Fitting a nanobody to a bacterial DNA repair methyltransferase

A protein surface that mixes exposed phenylalanines, valines and prolines with charged side chains and open backbone poses a double problem: a binder has to cover the nonpolar groups without leaving the polar ones stripped of water and unpaired. The site considered here was such a surface, formed by loops and adjoining helices of a bacterial methylated-DNA--[protein]-cysteine S-methyltransferase. All structures and outcomes below were computed, so they are plausible predictions that no experiment has checked.

The target sequence was: MKKDQIVHHFIFQTNFGYSAIFYKKSPFLLTRIILPETNHKNKRQNYKPHQKAIIISKSIIDYFNGVPVHMLKPSWEWLDAGELTELQKSVYSATVKIPYGKLSSYKKIAQAINRPNAYRFVGATLAKNPFPILIPCHRVIRSNNTIGQFAGGKNLKIKMIELERDTVKKFNFKPLSSNHL

The starting nanobody (VHH) was: QVQLVESGGGLVQAGGSLRLSCAASRRVDGIYVMAWFRQAPGKEREFVAKIEVEIDIITYGDSVKGRFTISRDKGKNTVYLQMDSLKPEDTAVYYCAALIAEYKGGRSSLEQYWGQGTQVTVSS

Predicted starting complex, target first:
Amino acid sequence: MKKDQIVHHFIFQTNFGYSAIFYKKSPFLLTRIILPETNHKNKRQNYKPHQKAIIISKSIIDYFNGVPVHMLKPSWEWLDAGELTELQKSVYSATVKIPYGKLSSYKKIAQAINRPNAYRFVGATLAKNPFPILIPCHRVIRSNNTIGQFAGGKNLKIKMIELERDTVKKFNFKPLSSNHL
Amino acid sequence: QVQLVESGGGLVQAGGSLRLSCAASRRVDGIYVMAWFRQAPGKEREFVAKIEVEIDIITYGDSVKGRFTISRDKGKNTVYLQMDSLKPEDTAVYYCAALIAEYKGGRSSLEQYWGQGTQVTVSS
Repeated sequence: MKKDQIVHHFIFQTNFGYSAIFYKKSPFLLTRIILPETNHKNKRQNYKPHQKAIIISKSIIDYFNGVPVHMLKPSWEWLDAGELTELQKSVYSATVKIPYGKLSSYKKIAQAINRPNAYRFVGATLAKNPFPILIPCHRVIRSNNTIGQFAGGKNLKIKMIELERDTVKKFNFKPLSSNHL
Repeated sequence: QVQLVESGGGLVQAGGSLRLSCAASRRVDGIYVMAWFRQAPGKEREFVAKIEVEIDIITYGDSVKGRFTISRDKGKNTVYLQMDSLKPEDTAVYYCAALIAEYKGGRSSLEQYWGQGTQVTVSS
């Protein structure tokens, strides 16, 4: 019998607009993250969301507040792989390794998966990323430092890169010792 | 309110070792960076070491590279500074710092916290 017929959703507000997640229960599997949109309507939710959906949504809200995602590493145990090929999974696994506030390139990802000429495939795979933020495709740009495609549009990609850059500046702890009274 | 508490300071002869520790006054989720700074009398506060907690990226100040080691206790909010091959120039008050997510009024933000410091004195 089919075990995964019902897909639930949870819609929530972020600083960048309304976002959503889609998931299955029993067992919990995240199936999709929807990046924020300013024209996304606030929808009523009269269910109690699954506890893991609440945790994931709070992490996404925190991300857009400039607080890095604190969740455990993405895992296919709770991310629904769906129809992803092994090569697509390898692209996503390599992308997950890009640290917060750092950038990589489509070429470097292609090299990391032992397919050094497959950067167009890498680009297409990342453009279809069902789990943005968790799989940080916004951190992958072209080798000439131009932005490339993004499921949430180029403007959001730029804003996410800038958000992470600004947040990392806080990691340096720069007190005003020399100018203090 | 979260307080950072340093311990392990003291007097040691040159060439000796000390281990500093820093713990939050209570359990705190959402620590992103833990760091050590030091300040000698009449000098500006100097970066010593930091660890970016989730990805374990470690950075050292140039004056302590190869002699000091920062580490953390996995599952605890405690950071350590192992100080080996100590020199008189290492004499300072050592401060722990942390970057912690605060949740106030339905919002989260990253805030800096500093300990009160612990004295390390290295005699020649």

Residues were numbered sequentially along each chain, without an antibody numbering scheme. Each step altered the template, meaning the best nanobody so far. At the outset, binder Val33, Ala35, Phe37, Ala97, Leu99, Gln112 and Trp114 surrounded target Phe173, while binder Tyr32 lay against target Val67, Pro68 and His70.

The first replacement, p.Glu54Gln in CDR2, ranked better and entered the template. Both side chains rested against target His70, and a hydrogen bond appeared elsewhere, between binder Tyr103 and target Asp62. Glutamine keeps the reach of glutamate without its charge, so a neutral group may have been easier to accommodate here.

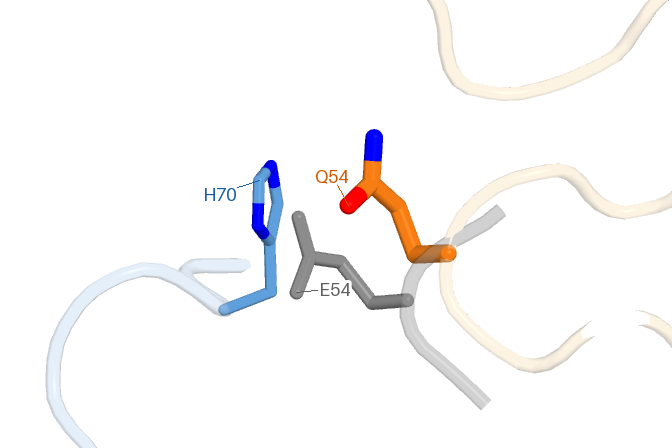
The replacement p.Glu54Gln beside target His70, with the old side chain in gray, the new one in orange and the target in blue. Each close-up shows one of several predicted models, with close polar atoms joined by dashes; the text counts only contacts that most of the models share.

With p.Leu99Ala in CDR3, predicted affinity decreased sharply, and the template was kept. Leucine had touched target Lys170, Phe171 and Phe173, whereas the alanine variant could not be placed reliably. In this template, the lost nonpolar surface apparently had nothing to compensate for it.

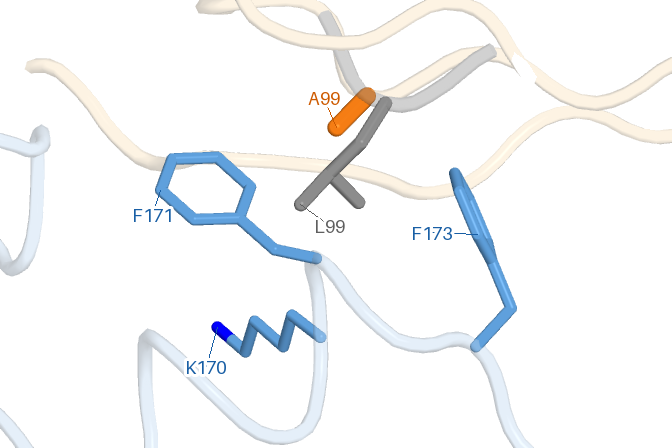
The replacement p.Leu99Ala with target Lys170, Phe171 and Phe173.

The next step, p.Leu110Lys in CDR3, was strongly disfavored by the calculation and was dropped. Leucine had covered target Val67, and with lysine no dependable binding arrangement emerged. A charged group was probably costly beside this nonpolar side chain.

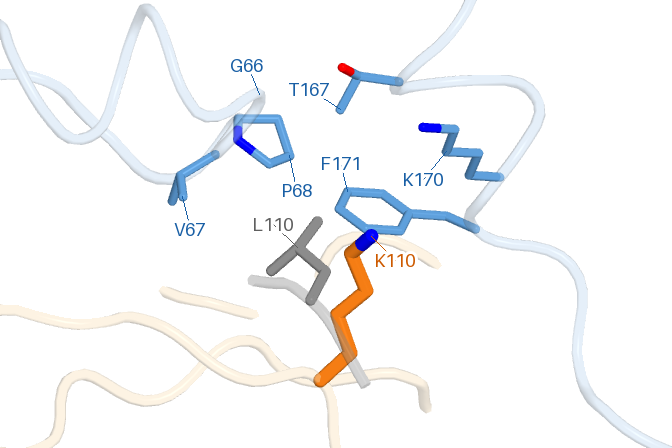
The replacement p.Leu110Lys near target Val67, Pro68, Lys170 and Phe171.

When p.Ile55Tyr and p.Ile58Lys in CDR2 were combined with p.Leu99Ala, the modelled interaction became stronger, and all three were carried forward. Binder Ile55 had made no persistent contact, but tyrosine hydrogen-bonded to the backbone of target Val96 and leaned on target Pro99. Binder position 58 had no stable partner before or after, and Ala99 retained only target Phe171.

The nanobody also shifted. Its Ile57 reached target Pro99, its Glu52 left target Phe171, and its Tyr32 traded target Val67 and a backbone hydrogen bond with Pro68 for target Tyr100 and Phe171. The new tyrosine may have supported an arrangement in which the long side chain at binder position 99 was dispensable, although the step did not isolate any one contribution.

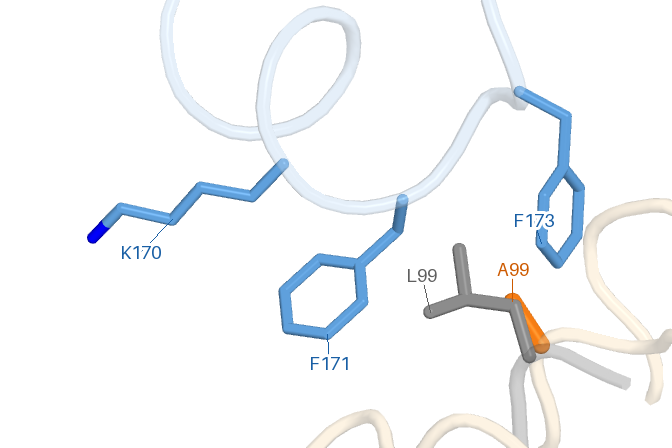
The p.Leu99Ala part of the triple replacement, with target Lys170, Phe171 and Phe173.

On this template, p.Leu110Phe ranked far worse and was discarded. Leucine now bridged target Val67 and Phe171, and the phenylalanine variant gave no trustworthy complex. Since both side chains are nonpolar, the position seemed to demand a particular size and shape as well.

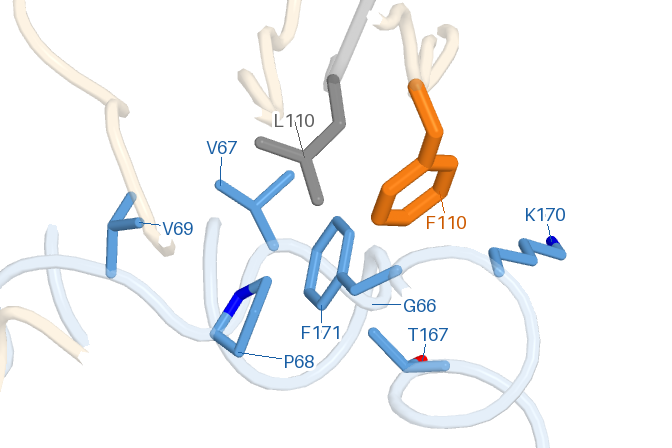
The replacement p.Leu110Phe among target Val67, Pro68, Val69 and Phe171.

The replacement p.Ala97Val in CDR3 left the ranking about the same, so alanine stayed. Either residue touched target Phe173. Binder Arg107 gained a hydrogen bond to target Asn65, while binder Trp114 lost contact with target Phe173, changes that may have offset each other.

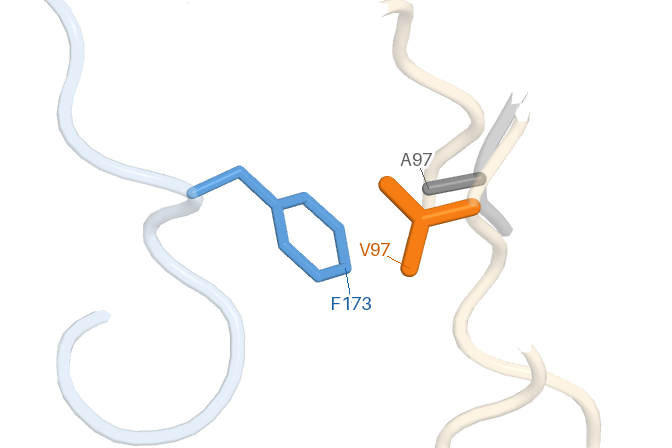
The replacement p.Ala97Val beside target Phe173.

A step combining p.Gly30Ser in CDR1, p.Tyr55Gly in CDR2 and p.Ala101Leu in CDR3 made the modelled interaction much weaker and was not retained. No reliable placement was found. Binder Gly30 and Ala101 had only grazed the target around Val69 and His70, whereas Tyr55 had engaged target Val96 and Pro99. Losing its ring and hydroxyl was a plausible cause, but crowding at the other two positions could also have contributed.

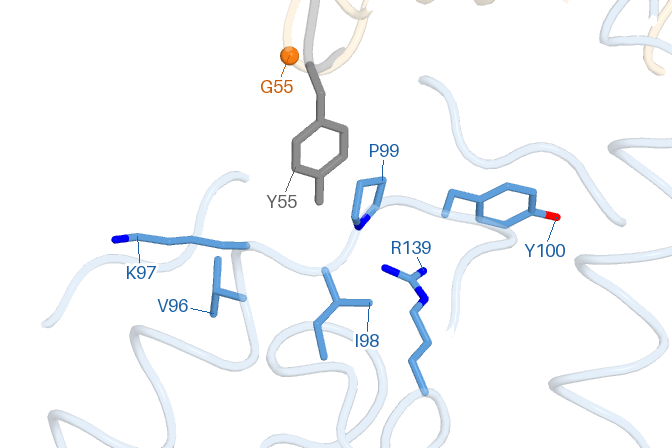
The replacement p.Tyr55Gly overlaid on the template's pose, with target Val96 through Tyr100 and Arg139.

The CDR1 replacement p.Ile31Pro was far inferior by the score, and isoleucine remained. It had merely brushed target Val69, and proline made no lasting contact. So small a loss hardly explained the result. Proline restricts the backbone and may have disturbed the neighboring binder residue, Tyr32.

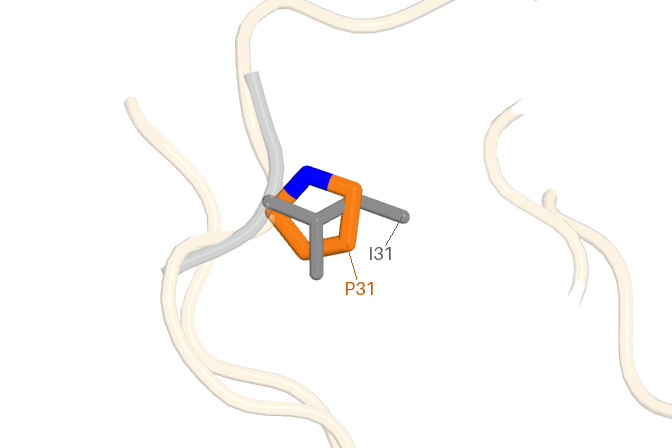
The replacement p.Ile31Pro, with no target residue near enough to be drawn.

After p.Glu111Tyr in CDR3, predicted affinity fell steeply, and the template stood. Glutamate had made only glancing contact with target Phe171, yet the variant had no convincing bound position. The contacts left this unexplained, though a bulky ring might have disturbed binder Leu110 and Gln112 on either side.

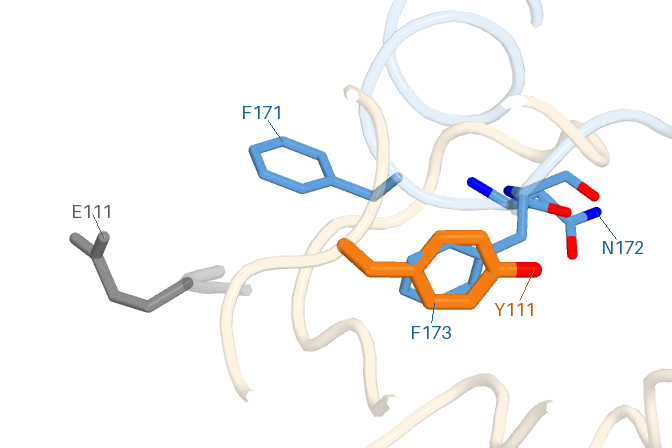
The replacement p.Glu111Tyr overlaid on the template's pose, with target Phe171, Asn172 and Phe173.

Together, p.Gly30Thr, p.Tyr55Ile and p.Ser108Phe ranked far worse and were set aside. The complex could not be modelled with confidence. Isoleucine could not supply tyrosine's hydrogen bond to target Val96, and it restored the pairing of binder Ile55 and Ala99 that had fared badly in the second step. However, a large ring also replaced the small CDR3 serine against target Val67, and binder Gly30 acquired a side chain, so the cause remained uncertain.

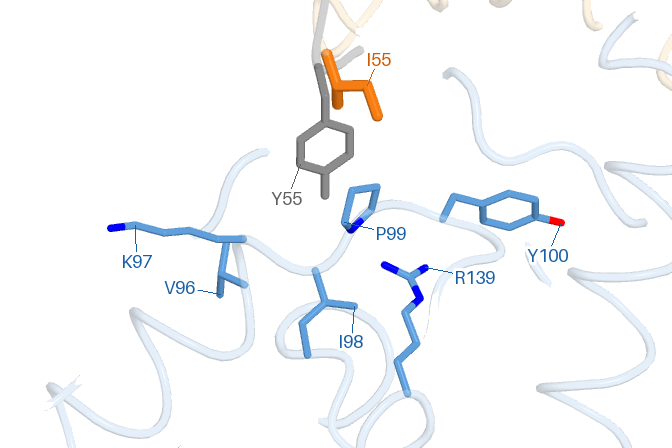
The replacement p.Tyr55Ile overlaid on the template's pose, with target Val96 through Tyr100 and Arg139.

The set p.Ile57Tyr, p.Tyr103Glu and p.Gln112Ile was disfavored by the calculation and was not adopted. In CDR2, position 57 lost its contact with target Pro99. In CDR3, Glu103 formed a salt bridge with target Lys58 where tyrosine had lacked a regular partner, and Ile112 kept target Phe173 while adding Lys170. The nanobody moved: its Tyr32 returned from target Tyr100 to Val67, Pro68 and His70, and its Ser108 and Leu110 both left target Val67. The new contacts apparently did not repay those surrendered.

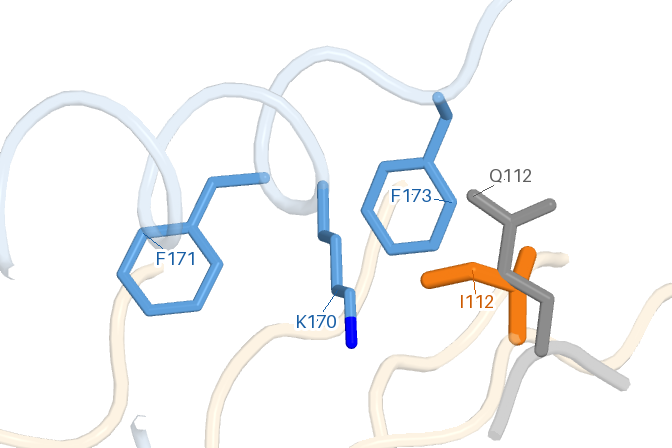
The replacement p.Gln112Ile with target Lys170, Phe171 and Phe173.

With p.Leu110Pro, the modelled interaction weakened greatly, and leucine was kept. Its contacts with target Val67 and Phe171 gave way to an uncertain placement. Proline probably lacked the reach to span them and may also have bent CDR3.

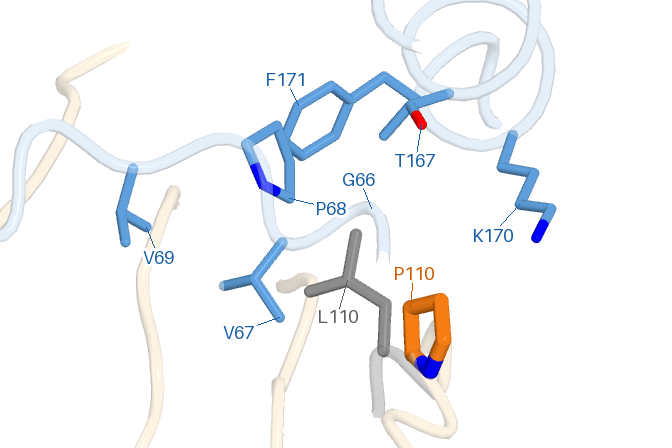
The replacement p.Leu110Pro among target Val67, Pro68, Val69 and Phe171.

In CDR2, p.Glu52Tyr was heavily disfavored, leaving the template unchanged. Glutamate had no consistent target contact at this stage, so no lost interaction accounted for the variant's lack of a credible bound position. There may have been too little room for a ring near target Asn172.

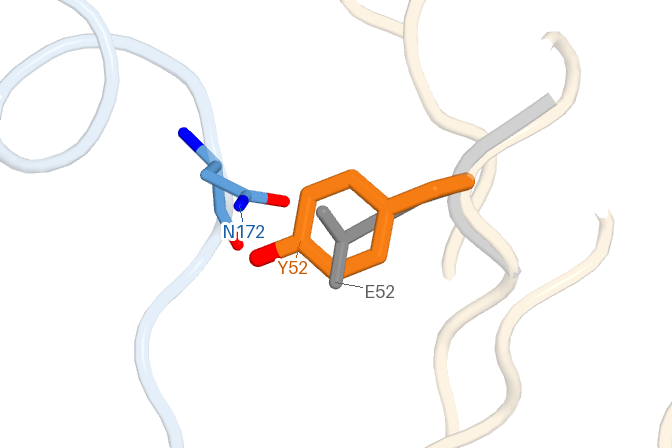
The replacement p.Glu52Tyr overlaid on the template's pose, with target Asn172.

With p.Asp29Ser in CDR1, predicted affinity increased, and serine joined the template. Aspartate had only skimmed target His70, whereas serine hydrogen-bonded to it through both backbone and side chain. Binder Tyr55 also gained contact with target Lys97. A small hydroxyl, able to donate or accept a hydrogen bond, plausibly suited the histidine better than the carboxylate had.

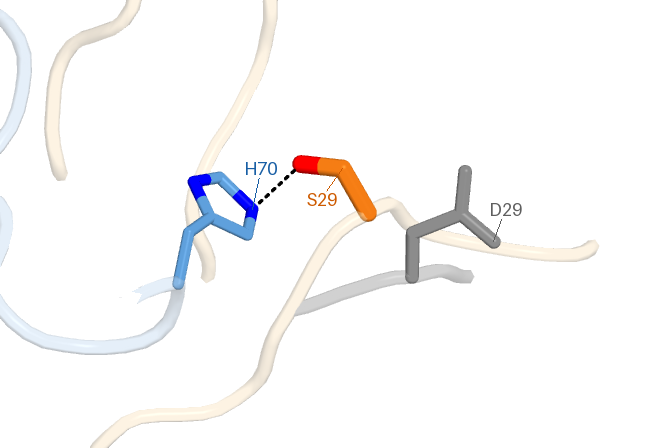
The replacement p.Asp29Ser beside target His70.

The CDR3 replacement p.Lys104Arg ranked worse and was dropped. Neither side chain held a target contact. Elsewhere, binder Tyr103 gained a hydrogen bond to target His70, and binder Tyr55 lost target Lys97. With the charge conserved, the effect was presumably indirect.

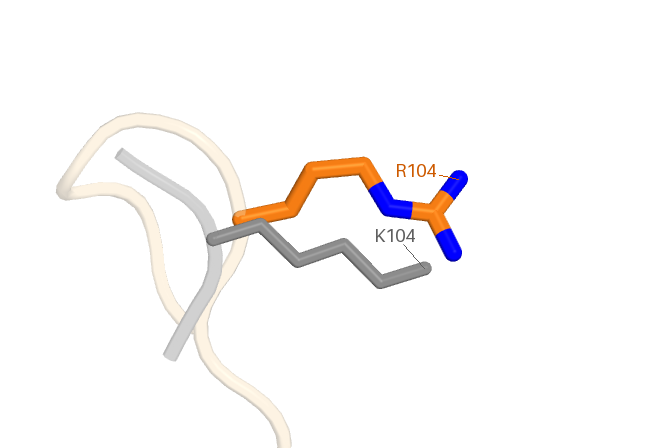
The replacement p.Lys104Arg, with no target residue near enough to be drawn.

The CDR2 replacement p.Val53Thr was superior by the score and was carried forward. Neither residue engaged the target consistently, so the contacts offered no explanation. Exchanging a methyl group for a hydroxyl may have helped the loop's shape or solvation.

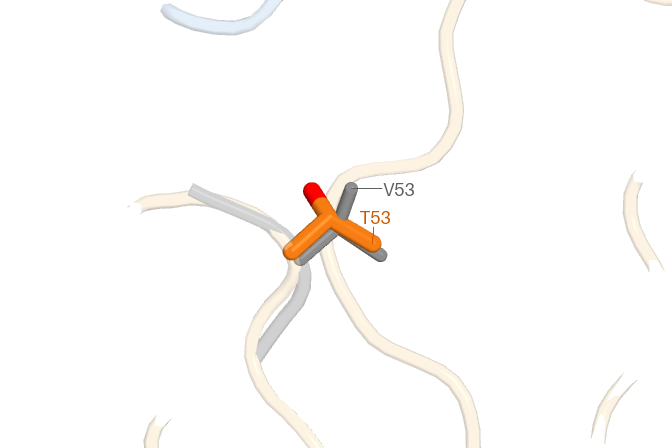
The replacement p.Val53Thr, with no target residue near enough to be drawn.

With p.Leu110Ile, the design ranked far worse, and leucine stayed. Isoleucine kept target Val67 but exchanged target Phe171 for Pro68 and Lys170. As the nanobody shifted, its Val33 gained target Phe171, while its Tyr32 lost target Val69, Tyr100 and Asn172 and gained His70 and a hydrogen bond to the Pro68 backbone. Simply moving the side chain's branch closer to the backbone seemed enough to unsettle the wider interface.

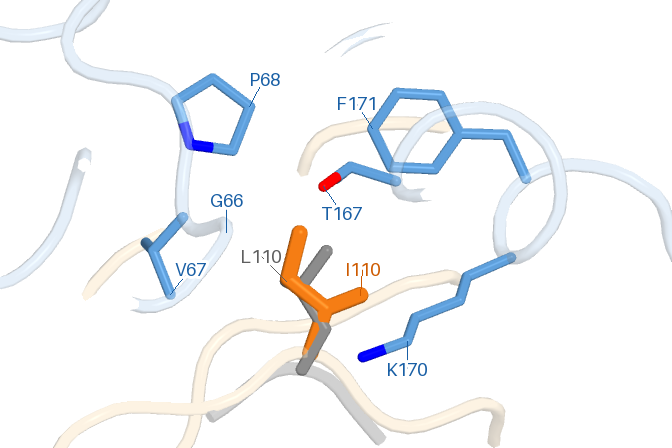
The replacement p.Leu110Ile near target Val67, Pro68, Lys170 and Phe171.

The best design overall carried p.Asp29Ser, p.Val53Thr, p.Glu54Gln, p.Ile55Tyr, p.Ile58Lys and p.Leu99Ala. It ranked far better than the starting nanobody, and its interface was predicted with confidence.

Its sequence was: QVQLVESGGGLVQAGGSLRLSCAASRRVSGIYVMAWFRQAPGKEREFVAKIETQYDIKTYGDSVKGRFTISRDKGKNTVYLQMDSLKPEDTAVYYCAAAIAEYKGGRSSLEQYWGQGTQVTVSS

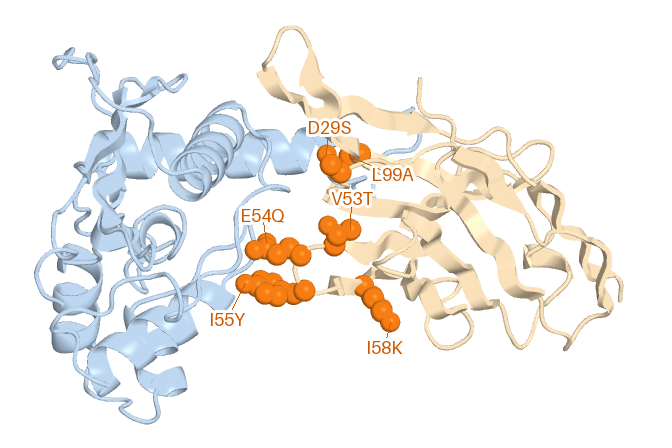
The whole final complex, with the target in pale blue, the binder in pale orange and the side chains that differ from the start as orange spheres.

Taken together, the predictions favored a binder that covered target Phe171 and Phe173 with closely fitted, mostly nonpolar groups. Binder Val33, Ala35, Phe37, Ala97, Gln112 and Trp114 enclosed target Phe173, with valine also tolerated at position 97, while binder Tyr32, Ala99, Leu110 and Gln112 met target Phe171. At binder position 110, leucine spanning target Val67 and Phe171 was strongly preferred to lysine, phenylalanine, proline and isoleucine. A second foothold placed binder Tyr55 and Ile57 on target Pro99, with the tyrosine hydrogen-bonded to the target Val96 backbone. Alanine at binder position 99 was favored only in company with Tyr55 and Lys58.

Around this core, the calculation preferred neutral polar residues at binder positions 29, 53 and 54. In the final model, binder Gln54 hydrogen-bonded to the backbone of target Tyr100, binder Lys50 and Glu52 to target Asn172, and binder Ser108 to target Asp62, although the bonds from binder Ser29 to target His70 were no longer among the main contacts. The predictions argued against proline at binder position 31, tyrosine at 52 or 111 and arginine at 104, even though the residues they replaced had made little or no contact with the target at the time.